# Designing a minibinder for a DUF2808 domain-containing protein

The target was a DUF2808 domain-containing protein from Geminocystaceae.

Target sequence: MKKFILTGLVSGMILSSLSPNILAANVHSGSHPSASQIQNATHHFSYDVIGKFPLESLIIQLPQGLTINDVEIVMSNGNKINSQTSISDNKAIVNLGENIKPNTRIYISLRGVKTNGKPHTWQYRLSGKFAGINQEIPLGLTQVRTYY

Starting binder sequence: DYSSKTQEKKVKIDGKDVTLYRVTVNDDGYTYYEYYMKVDNKLIKTLSDFDFEEIIKILNLLFPDD

This is the structural model for those sequences.
């Protein structure tokens, strides 16, 4: 048995014993401000571009009872990504001016959020179009919770 | 009321053995899944809200065999 495998087993136990705060630190989501009654909030979350293909566009399905004005995308190095956003009743389509290479963390800000002002867990479903893949790829769910 | 549980599964992605971690999150009565893939000794959130079979299919689209 390689020494490296034993280290991997210890790492597995460390992962099982790690607090949710350590795992959640790799997934940034929230509302600023977090109080539900405040209008024009920003909802934010991060996404790691994985796979072998650059990301060309991001599709964000919006939950019922919520509207946004814009989507801003910033790379982990702080650079803004030029994009064109088309927002409808139930989704935002973000066409990226430059494809985002794999292994890049991006920070997504949904600006101008308006709701009914009540506490809620807002669920956003993400999909992406990638250069070289001839279908939209479901990327999963992210959540933003607002408070009283 | 936040809790989480982590399970792991070894799978083949791009012809390679990869460990996927599924974090089951219970947050104020709401339950959902988050998935992480270990890359170069760091965890990268990949997908959420899928079972293992679905995430493996999607990961194979993102990481096709050479």
């Amino acid at each position: 048995m390689k020494k490296f495998i034993l280290t991997g087993l210890v790492s597995g136990m460390i992962l099982s014993s790690l607090s949710p705060n350590i795992l959640a630190a790799n997934v940034h989501s929230g509302s600023h401000p977090s109080a539900s009654q405040i209008q024009n909030a920003t909802h934010h979350f991060s996404y790691d571009v994985i796979g072998k293909f650059p990301l060309e566009s991001l599709i964000i399905q919006l939950p019922q009872g919520l509207t946004i004005n814009d989507v801003e995308i910033v790379m982990s190095n702080g650079n803004k990504i030029n994009s064109q956003t088309s927002i409808s009743d139930n989704k935002a389509i973000v066409n990226l001016g430059e494809n985002i290479k794999p292994n890049t963390r991006i920070y997504i800000s949904l600006r101008g959020v308006k709701t009914n002002g009540k506490p809620h867990t807002w669920q956003y479903r993400l999909s992406g179009k990638f250069a070289g893949i001839n279908q939209e790829i479901p990327l999963g769910l992210t959540q933003v919770r607002t408070y009283y | 009321d936040y809790s989480s549980k982590t399970q792991e599964k070894k799978v083949k992605i791009d012809g390679k053995d990869v460990t996927l971690y599924r974090v089951t999150v219970n947050d104020d009565g709401y339950t959902y899944y988050e998935y992480y893939m270990k890359v170069d000794n760091k965890l990268i959130k990949t997908l959420s809200d899928f079972d293992f079979e679905e995430i493996i299919k999607i990961l194979n689209l993102l990481f096709p065999d050479d």

All structures and effects on binding described here were computed, not measured in an experiment.

## The binder's loops and fourth strand

The first step applied S4M+Y30N+F50L+F63L to the binder. Ser4 had no stable partner, Tyr30 grazed the target's Gln123 and Gln143, Phe50 rested on its Pro138 and Gly140, and Phe63 on its Ile50 and Gly51. The set was predicted to be severely damaging, and the starting design remained the running best. No reliable complex emerged, so no single edit could be blamed.

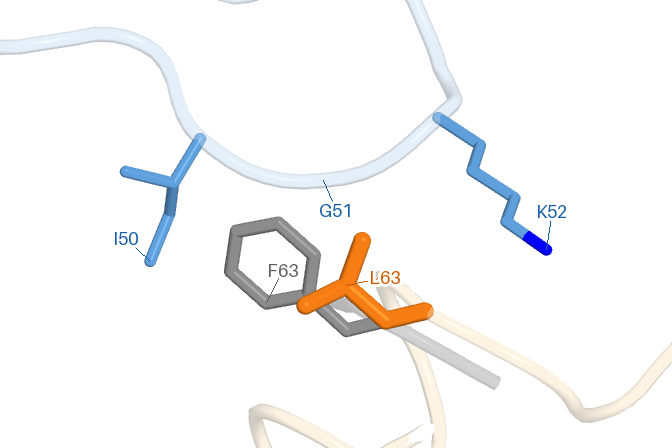
The binder's F63L edit, with the old side chain gray, the new one orange and the target's Ile50, Gly51 and Lys52 blue. Only one of the repeated predictions is pictured each time, with dashes for its possible hydrogen bonds; the description keeps to bonds found in a majority of the models.

K45R+L47Q changed the fourth strand, where Lys45 brushed the target's Ile50 and Leu47 lay against its Leu139. This pair was predicted to be advantageous and became the running best. The binder sat differently, with Arg45 forming backbone hydrogen bonds to the target's Leu23 and Ala25, and Gln47 to its Leu141. Better backbone pairing may explain the gain, with the side chains acting indirectly.

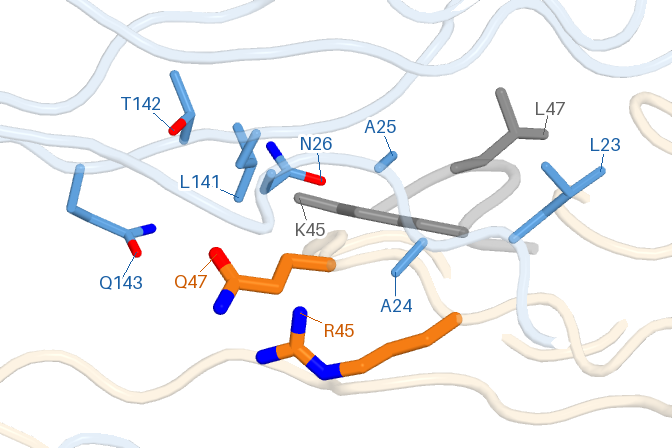
K45R+L47Q with the target's Leu23 to Asn26 and Leu141 to Gln143.

Next came L43K+F63I. Leu43 touched the target's Ile22 and paired with the backbone of its Asn21 and Leu23, while Phe63 covered its Ile50, Gly51 and Lys52. The prediction was severely damaging, and both edits were dropped. In a shifted pose, Lys43 kept the pairing and met the target's Leu15, but Ile63 only skimmed its Gly51 and Lys52. A charge among greasy residues or the loss of a broad ring could have been responsible.

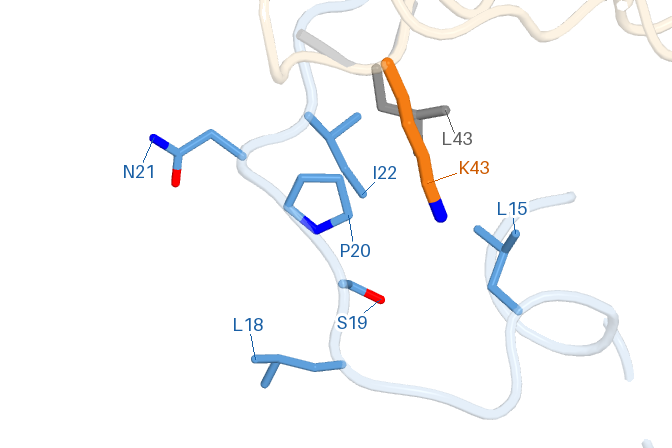
L43K with the target's Leu15 and Leu18 to Ile22.

## The helix and the turn before the fourth strand

In K42I+L61F, the outgoing Lys42 touched the target's Leu23 and hydrogen-bonded to its Asn103, and the helix residue Leu61 leaned on its Gln135 and Ile137. The pair was predicted to be damaging and was discarded. Ile42 lost the hydrogen bond, while Phe61 kept the same partners. Since a later variant lost that bond harmlessly, a poor fit of the ring was a plausible cause.

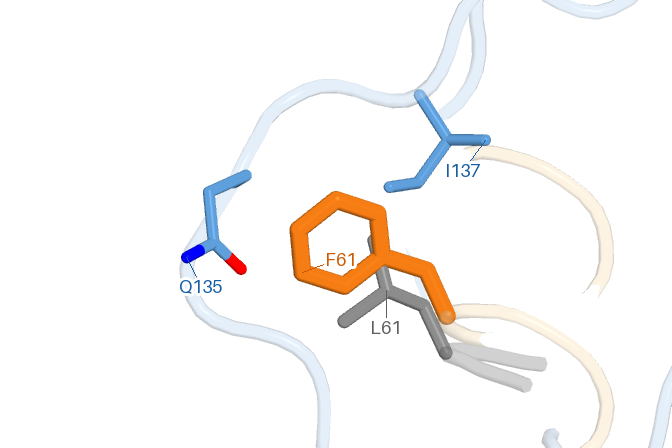
L61F beside the target's Gln135 and Ile137.

D14K+E54F replaced Asp14, which formed a salt bridge with the target's Lys52, and Glu54, which had no lasting contact. These edits were predicted to be tolerated, leaving the running best unchanged. Lys14 put like charges close together, while Phe54 reached the target's Pro138. Either the bridge mattered little or the new nonpolar contact offset its loss.

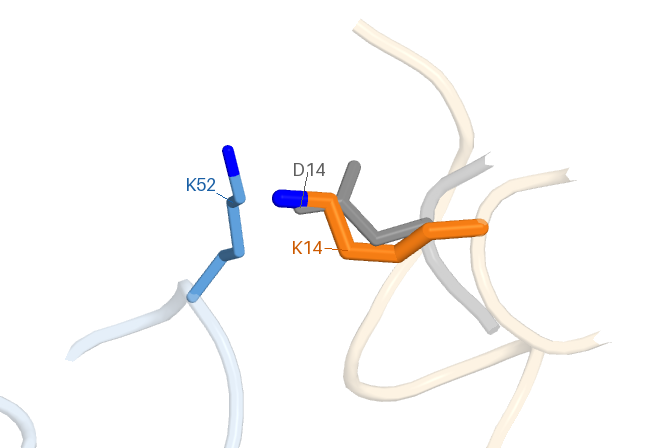
D14K beside the target's Lys52.

Before N41S+K42L, Asn41 made a backbone hydrogen bond to the target's Ser19, and Lys42 contacted its Leu23 and Asn103. This step, too, was predicted to be tolerated, but was not kept. Ser41 grazed the target's Pro20 and Asn21, and Leu42 settled against that same Asn21. The lost hydrogen bonds were apparently dispensable.

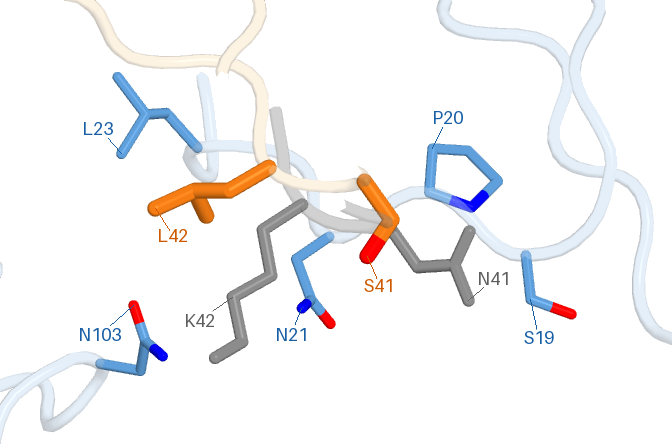
N41S+K42L with the target's Ser19, Pro20, Asn21, Leu23 and Asn103.

D27S+S48D+I58G+L61M ranged more widely. Asp27 formed a salt bridge with the target's Arg145, Ser48 brushed its Leu141, Ile58 sat on its Pro138, and Leu61 met its Gln135 and Ile137. Predicted to be severely damaging, the set was abandoned. No dependable binding arrangement was found. Glycine removes a side chain and tends to destabilize helices, making I58G one suspect among several.

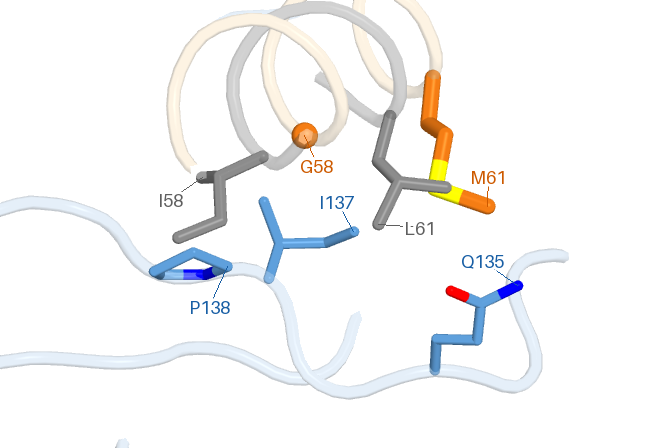
I58G+L61M with the target's Gln135, Ile137 and Pro138.

## Around the target's Ile50 and Lys52

The next step was D27Q+N41Q+I44M+P64E. Asp27 and Asn41 were bonded to the target's Arg145 and Ser19, respectively, Ile44 skimmed its Leu23 and Ile50, and Pro64 lay against its Lys52 and Phe53, with a backbone hydrogen bond to the former. The combination was predicted to be damaging and was dropped. Met44 reached the target's Ile50, but the pose moved and all those bonds disappeared. Glu64 hardly met the target, and the binder's Phe63 lost contacts too, suggesting that the tail had loosened.

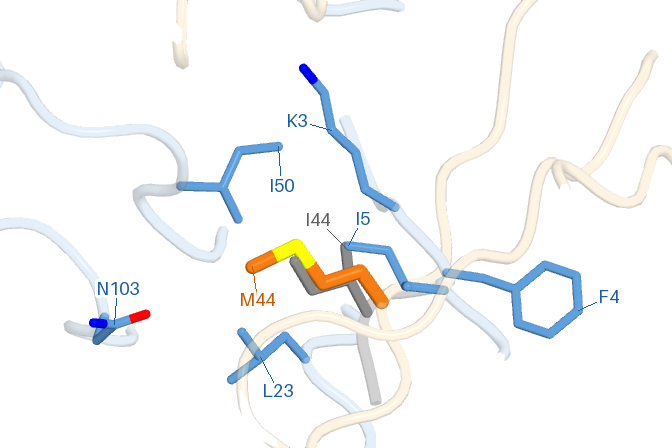
I44M with the target's Lys3, Phe4, Ile5, Leu23, Ile50 and Asn103.

Y30I+L62N altered Tyr30, then resting on the target's Thr121, and Leu62, which nestled among its Ile50, Phe130 and Ile137 and paired with the backbone of its Lys52. The edits were predicted to be severely damaging and were rejected. The complex could not be modelled reliably. Asparagine may have been too short and polar for that nonpolar patch, though its effect was not isolated.

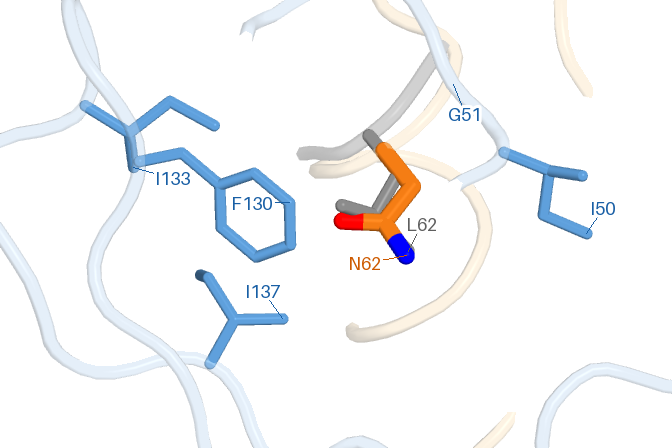
L62N with the target's Ile50, Gly51, Phe130, Ile133 and Ile137.

With Q47Y+F63S, the residues replaced were Gln47, backbone-paired to the target's Leu141, and Phe63, spread over its Ile50 to Lys52. A damaging effect was predicted, so the running best stood. The binder shifted, both new residues made only glancing contact, and the backbone bonds to the target's Leu141 and from the binder's Arg45 to the target's Leu23 were lost. Tyrosine may have crowded the strand, while serine offered little surface.

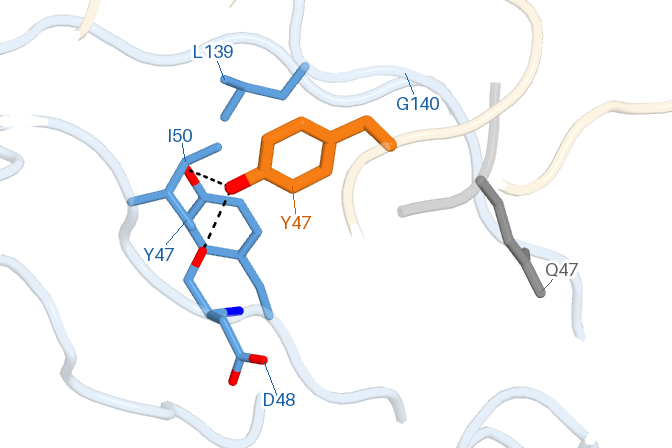
Q47Y, with the old binder laid onto the new pose, near the target's Tyr47, Asp48, Ile50, Leu139 and Gly140.

## Along the binder's sheet and helix

L43V+Q47L revisited Leu43, which lay along the target's Asn21 to Leu23, and Gln47, paired with its Leu141. The step was predicted to be tolerated and was not adopted. Both positions kept their backbone bonds, and Val43 touched the target's Leu18 and Ile22. Restoring leucine at binder position 47 cost nothing evident, hinting that K45R had mattered more in the earlier gain.

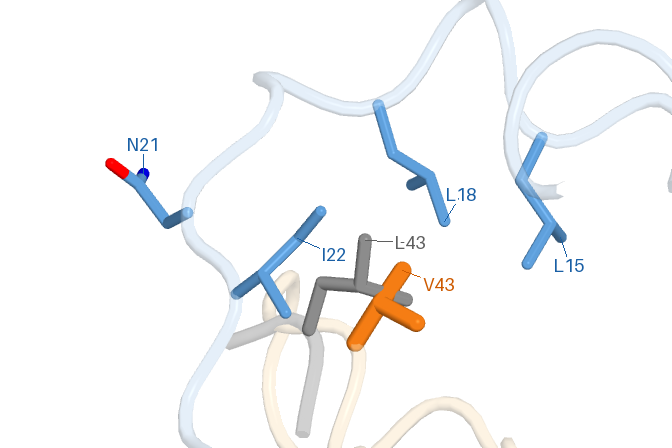
L43V with the target's Leu15, Leu18, Asn21 and Ile22.

T6V+D27M exchanged Thr6, which had no regular partner, and Asp27, salt-bridged to the target's Arg145. The changes were predicted to be tolerated, and the running best stayed. Val6 just reached the target's Phe4, and Met27 made no stable contact. The bridge therefore seemed to contribute little.

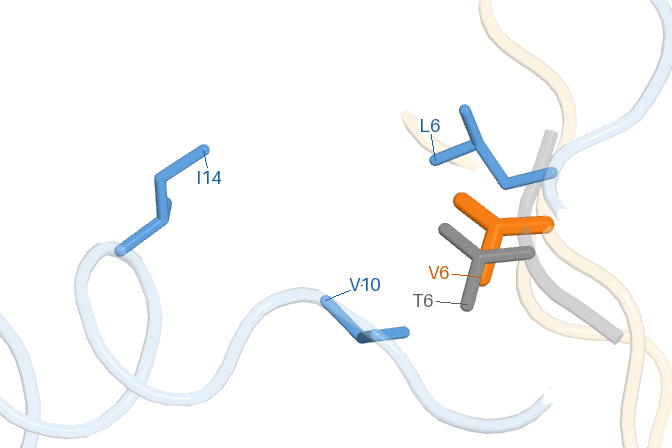
T6V with the target's Leu6, Val10 and Ile14.

For D28M+L62Q, Asp28 began in light contact with the target's Thr121 and Arg145, and Leu62 among its Ile50, Phe130 and Ile137. The pair was predicted to be tolerated, without being carried forward. The pose shifted, and Met28 lay against the target's Arg145. Gln62 lost the target's Phe130 but retained the other partners and the backbone bond to its Lys52. Being longer than asparagine, glutamine may have supplied enough contact while keeping its polar tip clear.

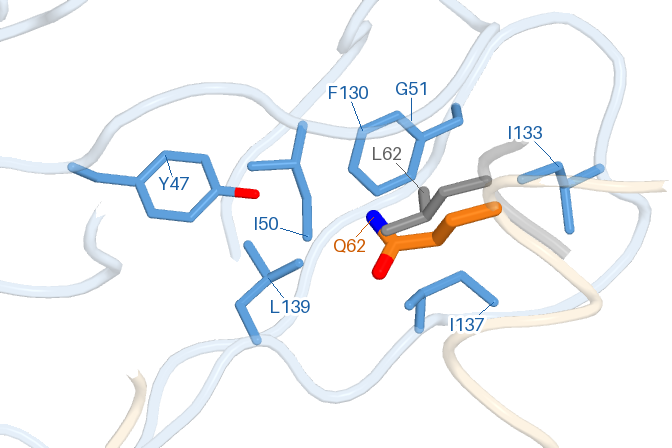
L62Q with the target's Tyr47, Ile50, Gly51, Phe130, Ile133, Ile137 and Leu139.

Y32S+L61V shortened Tyr32, which grazed the target's Leu141 and Gln143, and Leu61, which leaned on its Gln135 and Ile137. This was predicted to be damaging and was set aside. Ser32 only brushed the target's Gln143, Val61 traded its partners for the target's Ile133, and the binder's Asp49 lost touch with the target's Leu141. Valine's shorter reach and weaker helix preference may have contributed.

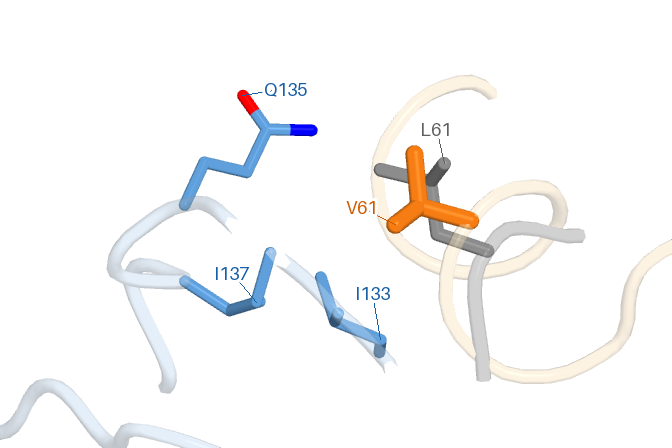
L61V with the target's Ile133, Gln135 and Ile137.

D28N+Y30F+K42R+Q47N made conservative swaps. Asp28 skimmed the target's Thr121 and Arg145, Tyr30 rested on its Thr121, Lys42 met its Leu23 and Asn103, and Gln47 paired with its Leu141. The set was predicted to be tolerated and left the running best in place. Asn28 remained peripheral and Phe30 lost steady contact, but Arg42 and Asn47 preserved the hydrogen bonds, consistent with little overall change.

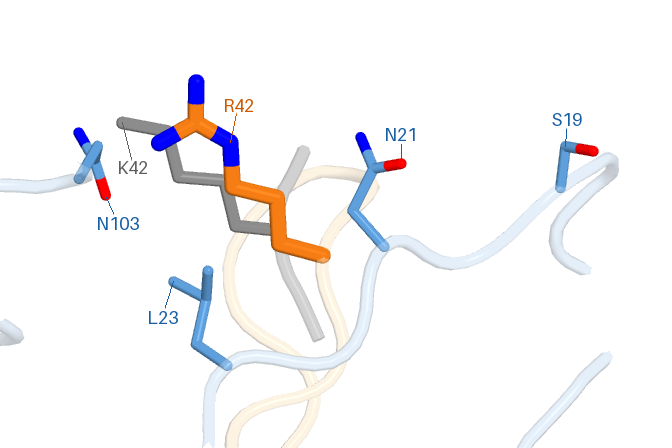
K42R with the target's Ser19, Asn21, Leu23 and Asn103.

## The target's nonpolar patches

D28N+T46I paired an edit at the lightly engaged Asp28 with one at Thr46, which hydrogen-bonded to the backbone of the target's Leu139. It was predicted to be advantageous, and both edits joined the running best. Asn28 had no stable partner, whereas Ile46 pressed against the target's Ile50 and the binder's Arg45 gained contact with the target's Ala24. The nonpolar, strand-favoring isoleucine was the likelier contributor, although it was never tried alone.

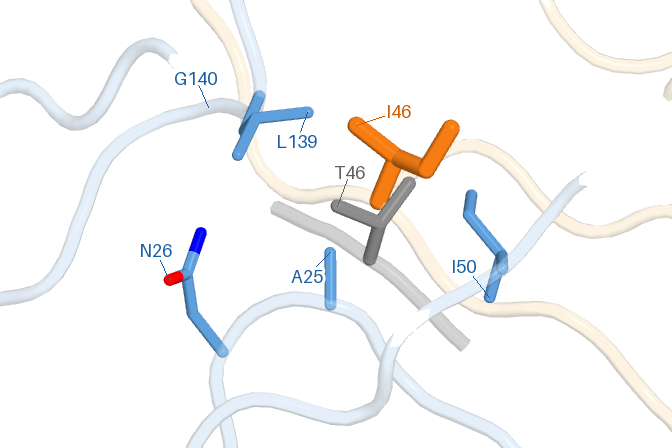
T46I with the target's Ala25, Asn26, Ile50, Leu139 and Gly140.

D14T+Y21H+Q47E+L62Y followed. Asp14 formed a salt bridge with the target's Lys52, Tyr21 had no settled contact, Gln47 hydrogen-bonded to its Leu141 and Gln143, and Leu62 occupied the patch around its Phe130. The prediction was severely damaging, and the set was discarded. No trustworthy pose remained to explain why, though a bulky Tyr62 or a charged Glu47 might have fitted poorly.

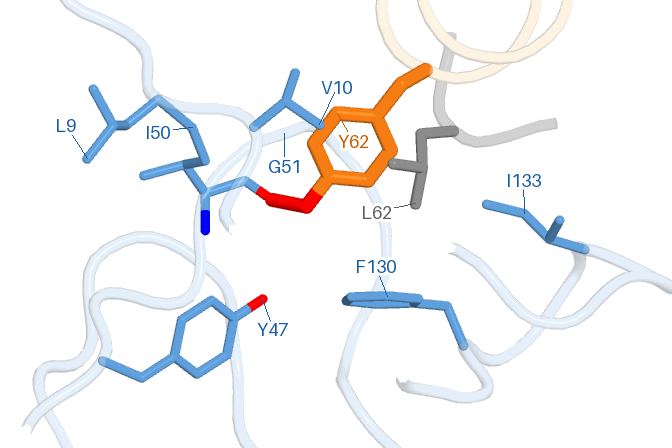
L62Y with the target's Leu9, Val10, Tyr47, Ile50, Gly51, Phe130 and Ile133.

Y2W+Y21W enlarged Tyr2, which grazed the target's Lys3 and Thr7, and the unengaged Tyr21. Both together were predicted to be tolerated, and neither was kept. Trp2 met the target's Phe4 and Thr7, and Trp21 its Met13. The contacts did not explain why this added surface brought no gain.

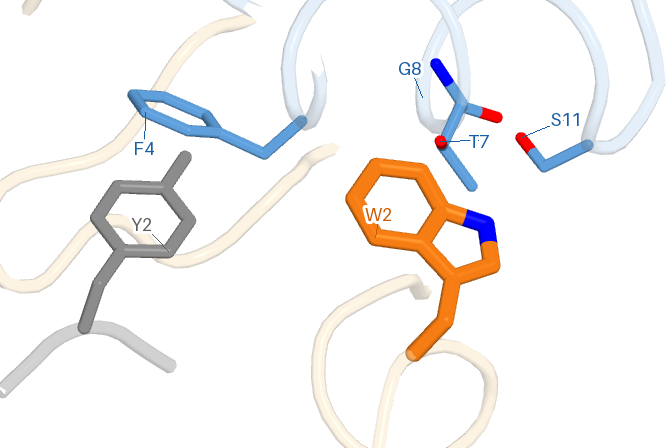
Y2W, with the old binder laid onto the new pose, near the target's Phe4, Thr7, Gly8 and Ser11.

In Y30L+L43F+F50L+F63W, the outgoing Tyr30 hydrogen-bonded to the target's Gln123 and Gln143. Leu43 touched its Leu18 and Ile22, Phe50 its Pro138, and Phe63 its Gly51 and Lys52. The set was predicted to be advantageous and became the running best. Leu30 lay on the target's Thr121 and Gln123, Phe43 on its Met13 and Ile22, and Leu50 on its Pro138, while Trp63 extended to its Ile50. The binder's Ile46 lost that partner, but its Tyr32 engaged the target's Leu141 and Gln143. Broader nonpolar coverage probably helped, though no edit could be credited alone.

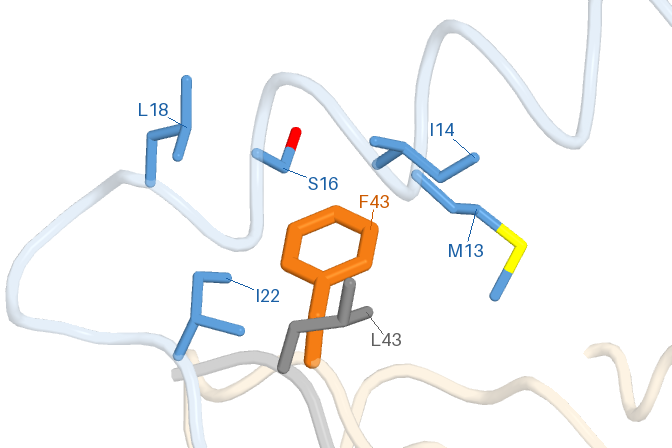
L43F with the target's Met13, Ile14, Ser16, Leu18 and Ile22.

## The whole interface

That design was the best overall, carrying D28N+Y30L+L43F+K45R+T46I+L47Q+F50L+F63W. It was predicted to bind far better than the start, with a confidently modelled interface.

Final binder sequence: DYSSKTQEKKVKIDGKDVTLYRVTVNDNGLTYYEYYMKVDNKFIRIQSDLDFEEIIKILNLLWPDD

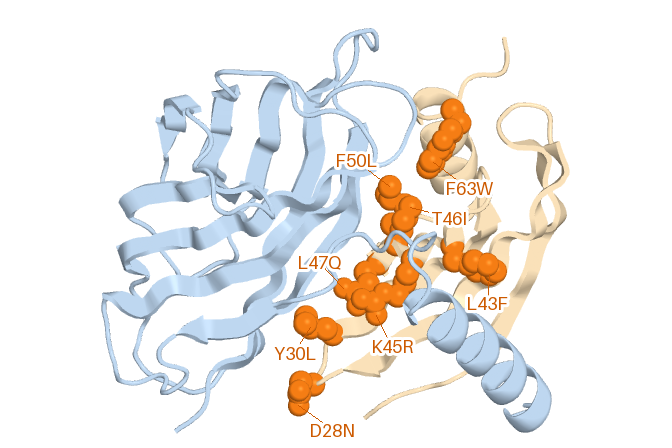
The final complex, with the target pale blue, the binder pale orange and side chains that differ from the start as orange spheres.

The predictions favored a binder strand that paired with the target's Leu23 and Leu141 backbones, through a nonpolar residue at position 43 and glutamine, asparagine or leucine at 47. Arginine at 45 and isoleucine at 46 accompanied gains. On the binder's helix, they favored Ile58 against the target's Pro138, Leu61 against its Gln135 and Ile137, and a leucine-sized residue at 62 against its Ile50 and Ile137. A large aromatic at binder position 63 suited the target's Ile50 to Lys52, followed by the binder's Pro64 against the target's Phe53.

The salt bridges from the binder's Asp14 and Asp27 appeared negotiable. The changes to avoid, all judged in combinations, were a charge at binder position 43 or 47, tyrosine at 47, glycine at 58, replacement of Leu61, asparagine or tyrosine at 62, and loss of the ring at 63.